Client: A glutamine stands among the largely hydrophobic strand residues of this site on a Roadblock/LC7 domain-containing protein from unclassified Actinomycetota.

The target is MNRRPVIVAIEEDADGDDVRVTITLDWEGRRHYGTAVGSAERSHRPRVAAEAALEAVERVGGNLQAELMAVATAEIGEARVALAQVRLGEDGEVLVGTALLADADPSLAAVRAVMAALNRRLGRVL

The starting minibinder is MKKLREKMSKEDIIDLLAYIQFQMKRIEESGDKESYPPKISYEDLKLIYKQVLKQYEKGTGIVEVEGVDEENLKNFEKMVDQVLNQ

Structure prediction before any mutation:
Amino acid sequence: MNRRPVIVAIEEDADGDDVRVTITLDWEGRRHYGTAVGSAERSHRPRVAAEAALEAVERVGGNLQAELMAVATAEIGEARVALAQVRLGEDGEVLVGTALLADADPSLAAVRAVMAALNRRLGRVL
Amino acid sequence: MKKLREKMSKEDIIDLLAYIQFQMKRIEESGDKESYPPKISYEDLKLIYKQVLKQYEKGTGIVEVEGVDEENLKNFEKMVDQVLNQ
Repeated sequence: MNRRPVIVAIEEDADGDDVRVTITLDWEGRRHYGTAVGSAERSHRPRVAAEAALEAVERVGGNLQAELMAVATAEIGEARVALAQVRLGEDGEVLVGTALLADADPSLAAVRAVMAALNRRLGRVL
Repeated sequence: MKKLREKMSKEDIIDLLAYIQFQMKRIEESGDKESYPPKISYEDLKLIYKQVLKQYEKGTGIVEVEGVDEENLKNFEKMVDQVLNQ
């Protein structure tokens, strides 16, 4: 069946120069939460959302020892792509995940990219 | 000409192109001379990007490159595995 967590909510609460992002994931009927705080600047919000997503996924999968190395956007022809680079685990393996921006806001696309990076290793990690 | 993959989906080739573009931007912004591991020189990344983009536009599903240093080509194979992995 479907073996990946589902995004239930992305909540952004800006307070002055900072934003708090909370990601809610559903996995096997349970809710898992990740939160991060960072710059409220529009260009930085996708990174904060990605950090929150990484924490939420860590709550689902246990101790992954994951580090978010980068979040970026690329344009390939007509496609706009969010990319996340995640270092995972004891060996320092680097995972790459992507998600199309399409009509989604950049924060949602960044969250999806993080989840995509980790889902490709789900059978090995989770 | 080294054929690295056949019958790659459009989505997979887009993912590969996005990562190559990301690595080139990272080098341009940092002043480094090569990508984050697997290490590929900036010049060869540009050549690879150009060739793979052209192949993507043709829609063949084939990823192949030429004119790349042998060590960098080997590392590009690892980069493809990293993006598509496993």

How do they meet?

Consultant: The binder's first helix lies across the strands, with its Y19, F22 and R26 around that glutamine, target Q85. All structures and binding outcomes here are computed predictions, with no measurement behind them.

Client: What does the binder mutation D15->G do, in the first helix?

Consultant: It brings a predicted gain and becomes the incumbent, the best design so far. Aspartate hydrogen-bonded to target T98, which glycine only grazes, but binder Q82 now pairs backbone to backbone with target V96. Removing the side chain may let the binder settle closer.

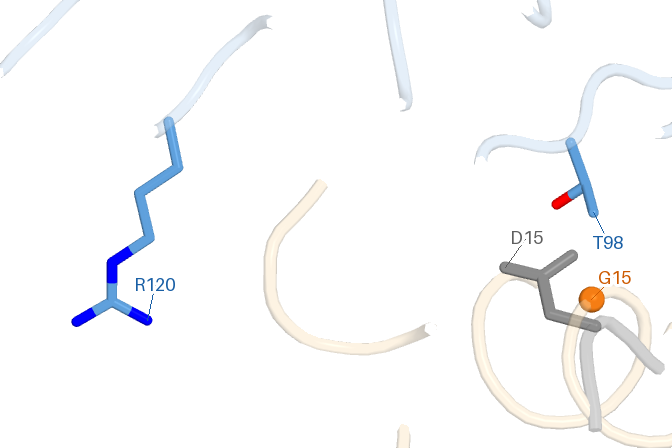
D15->G beside target T98 and R120, with the old side chain gray, the new orange and target residues blue. Only one of the repeated predictions is pictured each time, with dashes for its possible hydrogen bonds; the text counts only contacts that most of the models share.

Client: And Q82->A, in the third helix?

Consultant: Computed binding is about level, so the incumbent stays. Alanine packs against target V96 instead of V94 and keeps the backbone hydrogen bond, which needs no particular side chain.

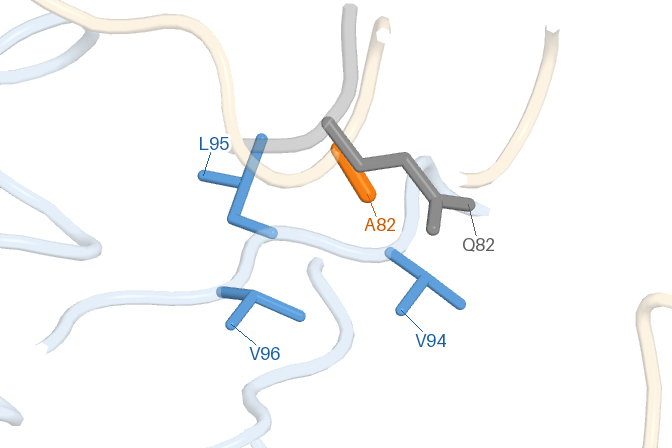
Q82->A with target V94, L95 and V96.

Client: What about I14->L/P37->V?

Consultant: The modelled interface improves, and both carry forward. Leucine keeps isoleucine's contacts with target V81 and L100 and adds I76 and A79, while loop position 37 makes no steady contact either way. Leucine's shape may suit this hydrophobic patch, though the mutations aren't separated.

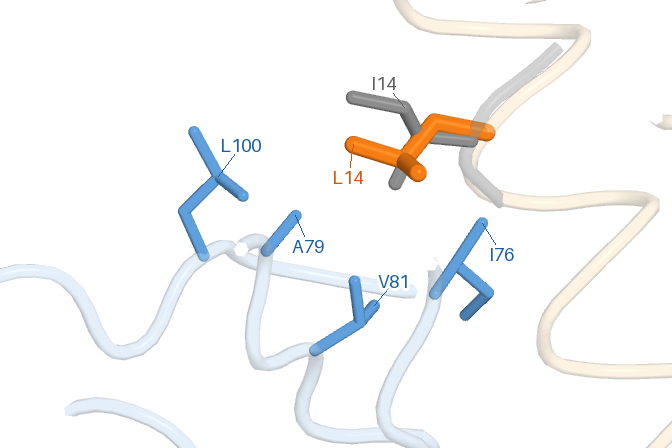
I14->L among target I76, A79, V81 and L100.

Client: Suppose we take I13->Q/L14->I?

Consultant: That is predicted to be tolerated, without displacing the incumbent. Isoleucine gives up target A79 and L100, and position 13 stays off the interface. Binder N85 picks up target R120, perhaps compensating.

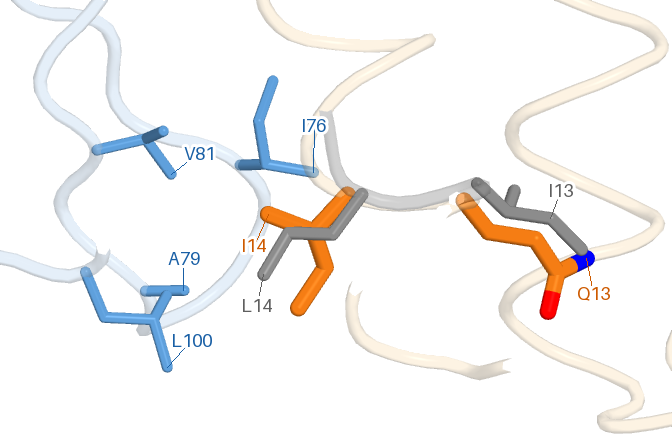
L14->I and I13->Q, with target I76, A79, V81 and L100.

Client: How does L14->F/Q21->E fare?

Consultant: It is inferior by the score. Phenylalanine touches the same patch as leucine, and glutamate keeps the first helix's hydrogen bond to the backbone of target E75. Contacts don't explain the loss, though ring bulk or a negative charge beside E75 might.

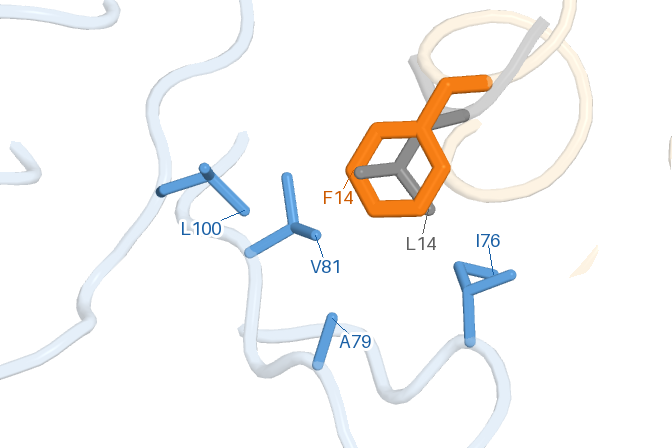
L14->F against target I76, A79, V81 and L100.

Client: In the second helix, I48->M/Y56->L?

Consultant: Computed binding goes up, making this the incumbent. Position 48 has no steady target contact, and 56 only brushes target I76 before and after. The benefit may be indirect: binder E11 now meets target L100, and binder Q86 hydrogen-bonds to the backbone of target T98.

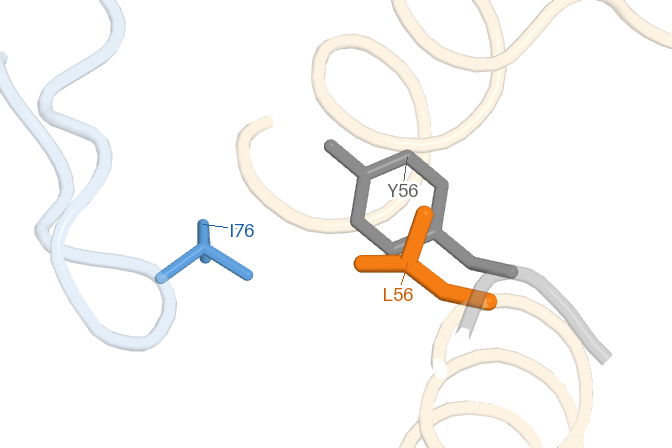
Y56->L near target I76.

Client: What happens with Q21->V/Q86->N?

Consultant: The modelled interface deteriorates. Valine still touches target A74, but its side chain cannot hydrogen-bond to the E75 backbone. At the binder's tip, the shorter asparagine trades bonds with target T98 for the backbones of V96 and A116. Either change could be responsible.

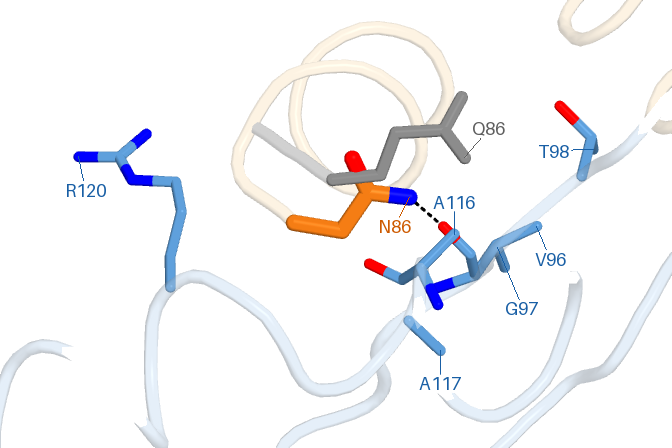
Q86->N with target V96, G97, T98, A116, A117 and R120.

Client: And I27->V/F76->L, in the first and third helices?

Consultant: The pair is predicted to be advantageous and joins the incumbent. Neither position steadily touches the target, before or after, so contacts offer no explanation. Smaller side chains might adjust the binder's own packing.

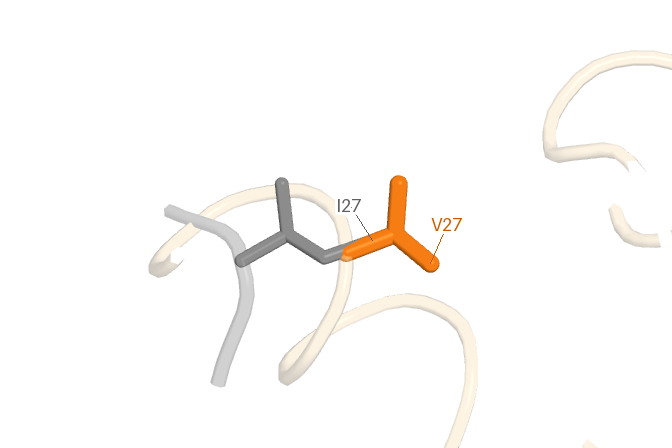
I27->V, with no target residue near enough to draw.

Client: What of Q21->I/Q82->I?

Consultant: That gives a large predicted loss. The isoleucines pack on target A74, I76 and V96, but the glutamines' hydrogen bonds to the E75 and V96 backbones disappear, as do those from binder Q86 to target T98. Greasy contact seems a poor substitute for bonding to exposed backbone.

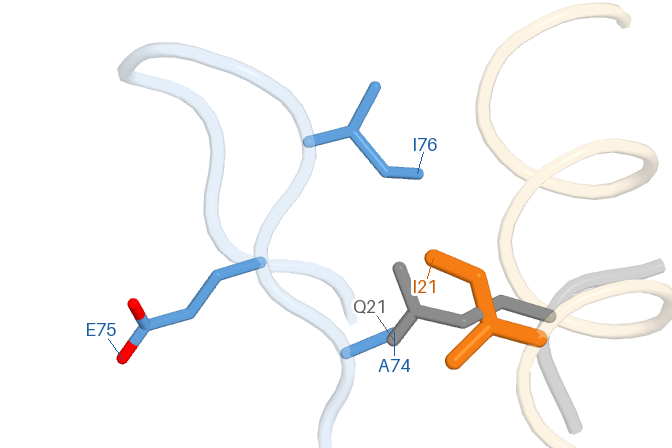
Q21->I beside target A74, E75 and I76.

Client: Y19->K by itself?

Consultant: Computed binding goes down. Tyrosine rested on target V96; lysine touches V96 and T98 and hydrogen-bonds to the V96 backbone, while binder Q82 loses its own bond there. Lysine may compete for that backbone, and probably covers valine less well than a ring.

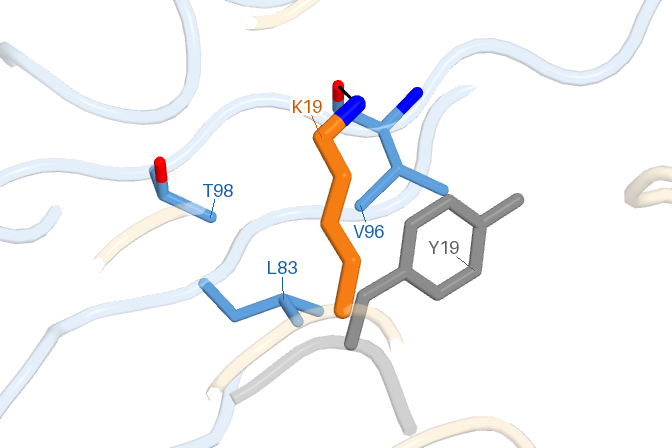
Y19->K with target L83, V96 and T98.

Client: How about L14->I/R26->E?

Consultant: The incumbent is superior by the score. Isoleucine loses target L100, and glutamate drops the hydrogen bond that arginine made to target Q85 from the first helix. L14->I was tolerated in an earlier setting, so blame is hard to assign.

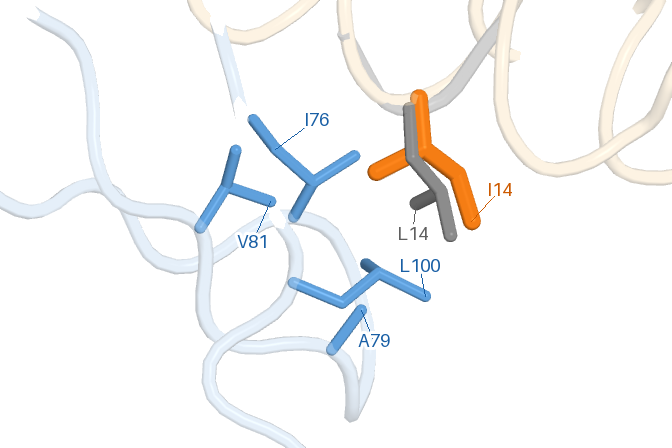
L14->I near target I76, A79, V81 and L100.

Client: Then R26->E/N85->S?

Consultant: Predicted binding hardly moves, and the incumbent stands. The bond to target Q85 goes again. In the third helix, binder position 85 exchanges packing on target R120 for a hydrogen bond from its own backbone to target N119.

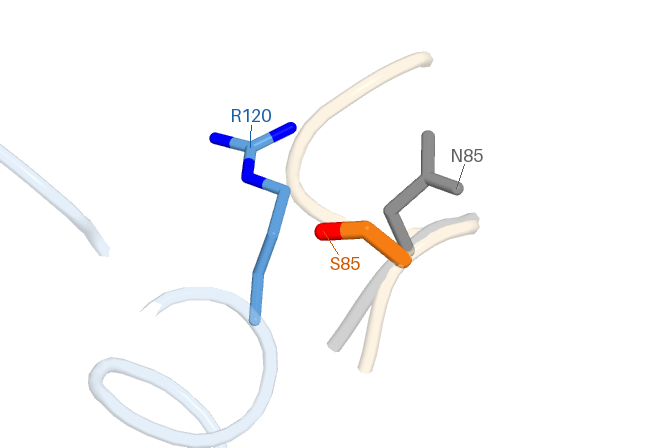
N85->S beside target R120.

Client: What comes of E11->M/F22->S?

Consultant: It is predicted to be severely damaging, and the binder finds no reliable placement. Glutamate lay against target L100, while phenylalanine spanned target A70, A72, L83 and Q85. Small alanines leave room for a ring that serine cannot fill, making F22->S the likelier cause, though it isn't isolated.

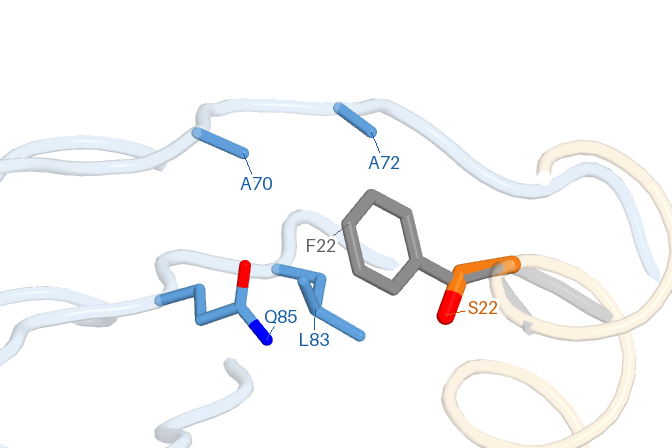
F22->S laid onto the earlier design's pose, with target A70, A72, L83 and Q85.

Client: In the loop, V37->A?

Consultant: The score is essentially unchanged, so valine stays. By now it touches target V94, and alanine does too, suggesting a small side chain suffices.

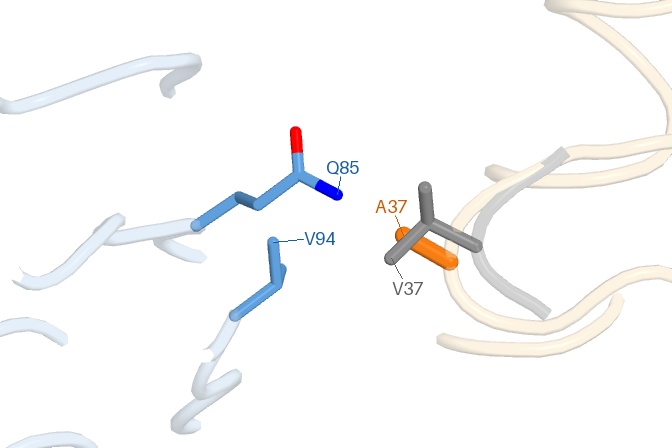
V37->A near target Q85 and V94.

Client: And R26->E/K74->E?

Consultant: Computed binding holds steady, and neither is adopted. Binder position 74, in the third helix, remains off the interface. With the bond to target Q85 again lost at no evident cost, arginine looks dispensable, which points toward L14->I, or the combination, in the earlier loss.

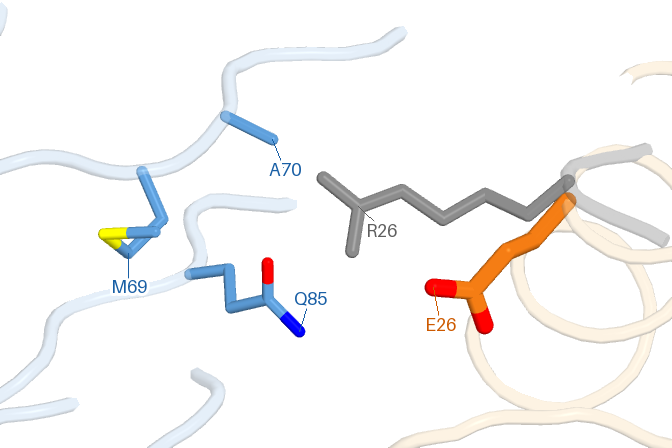
R26->E with target M69, A70 and Q85.

Client: What does F22->V/Q86->A give?

Consultant: A predicted loss. Valine retains only target L83 from the ring's footprint, and alanine keeps target A116 but forfeits the hydrogen bonds to T98. Both remove interactions, so either may contribute.

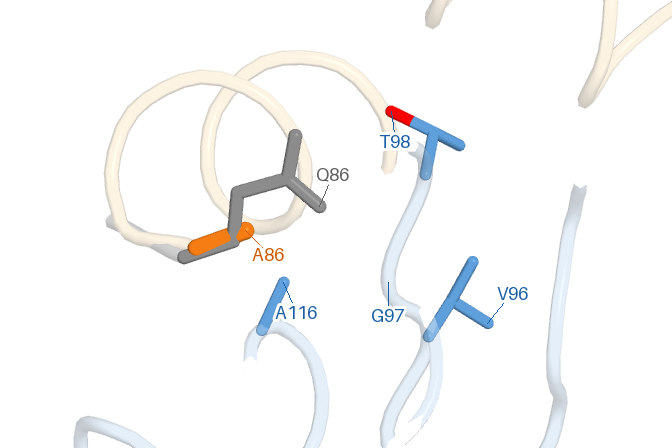
Q86->A with target V96, G97, T98 and A116.

Client: How about E11->Y/L17->W, in the first helix?

Consultant: The modelled interface deteriorates sharply. Tyrosine keeps target L100 and adds hydrogen bonds to T98, and tryptophan extends from target I76 to E75. Yet binder L14, Q21 and F22 lose target L100, A74 and Q85 respectively. The bulky rings may be shifting the helix.

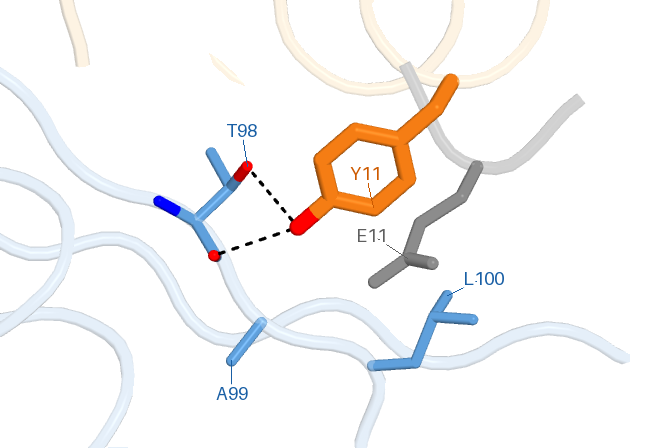
E11->Y beside target T98, A99 and L100.

Client: And G15->L/A18->L?

Consultant: Computed binding falls steeply, with no dependable bound arrangement. Glycine skimmed target V81 and T98, and alanine sat on V81. The helix probably lies too close there to admit leucine at one or both positions.

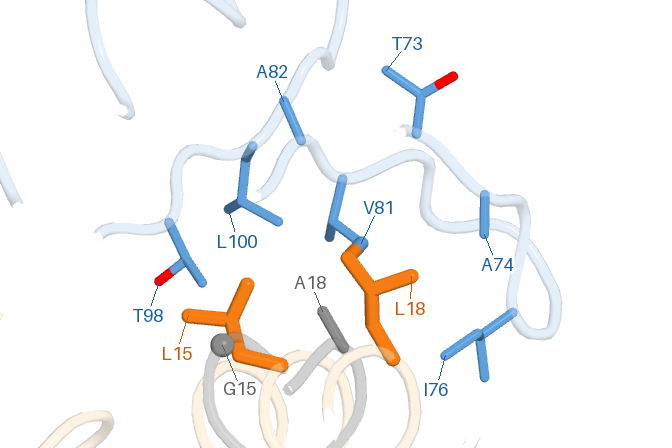
G15->L and A18->L with target T73, A74, I76, V81, A82, T98 and L100.

Client: Which design comes out best overall?

Consultant: The incumbent carrying I14->L/D15->G/I27->V/P37->V/I48->M/Y56->L/F76->L. It is far superior to the start by the score, with a confidently predicted interface.

Its sequence is MKKLREKMSKEDILGLLAYIQFQMKRVEESGDKESYVPKISYEDLKLMYKQVLKQLEKGTGIVEVEGVDEENLKNLEKMVDQVLNQ

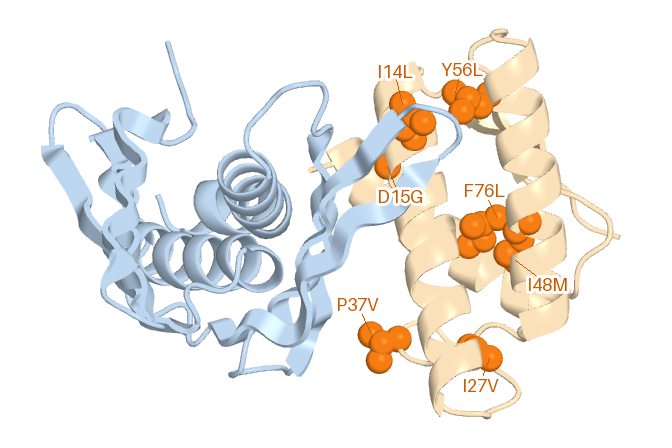
The final complex, target pale blue and binder pale orange, with side chains that differ from the start as orange spheres.

Client: So what does this target want from a binder?

Consultant: The predictions favor a first helix lying close against the strands. On the binder, that means tiny residues at 15 and 18 facing target T98 and V81, leucines at 14 and 17 against the patch around target I76, and rings at 19 and 22, over target V96 and the A70, A72 and L83 surface. Glutamines at binder 21, 82 and 86 supply hydrogen bonds to the backbones of target E75, V96 and T98, although alanine was tolerated at 82 early on. Binder positions 26, 37 and 85 appear more forgiving.

The predictions argue against added bulk along that helix, shrinking binder F22, lysine at 19, and exchanging those glutamines for branched hydrophobic residues. Most of these lessons rest on paired mutations, so individual preferences remain inferences.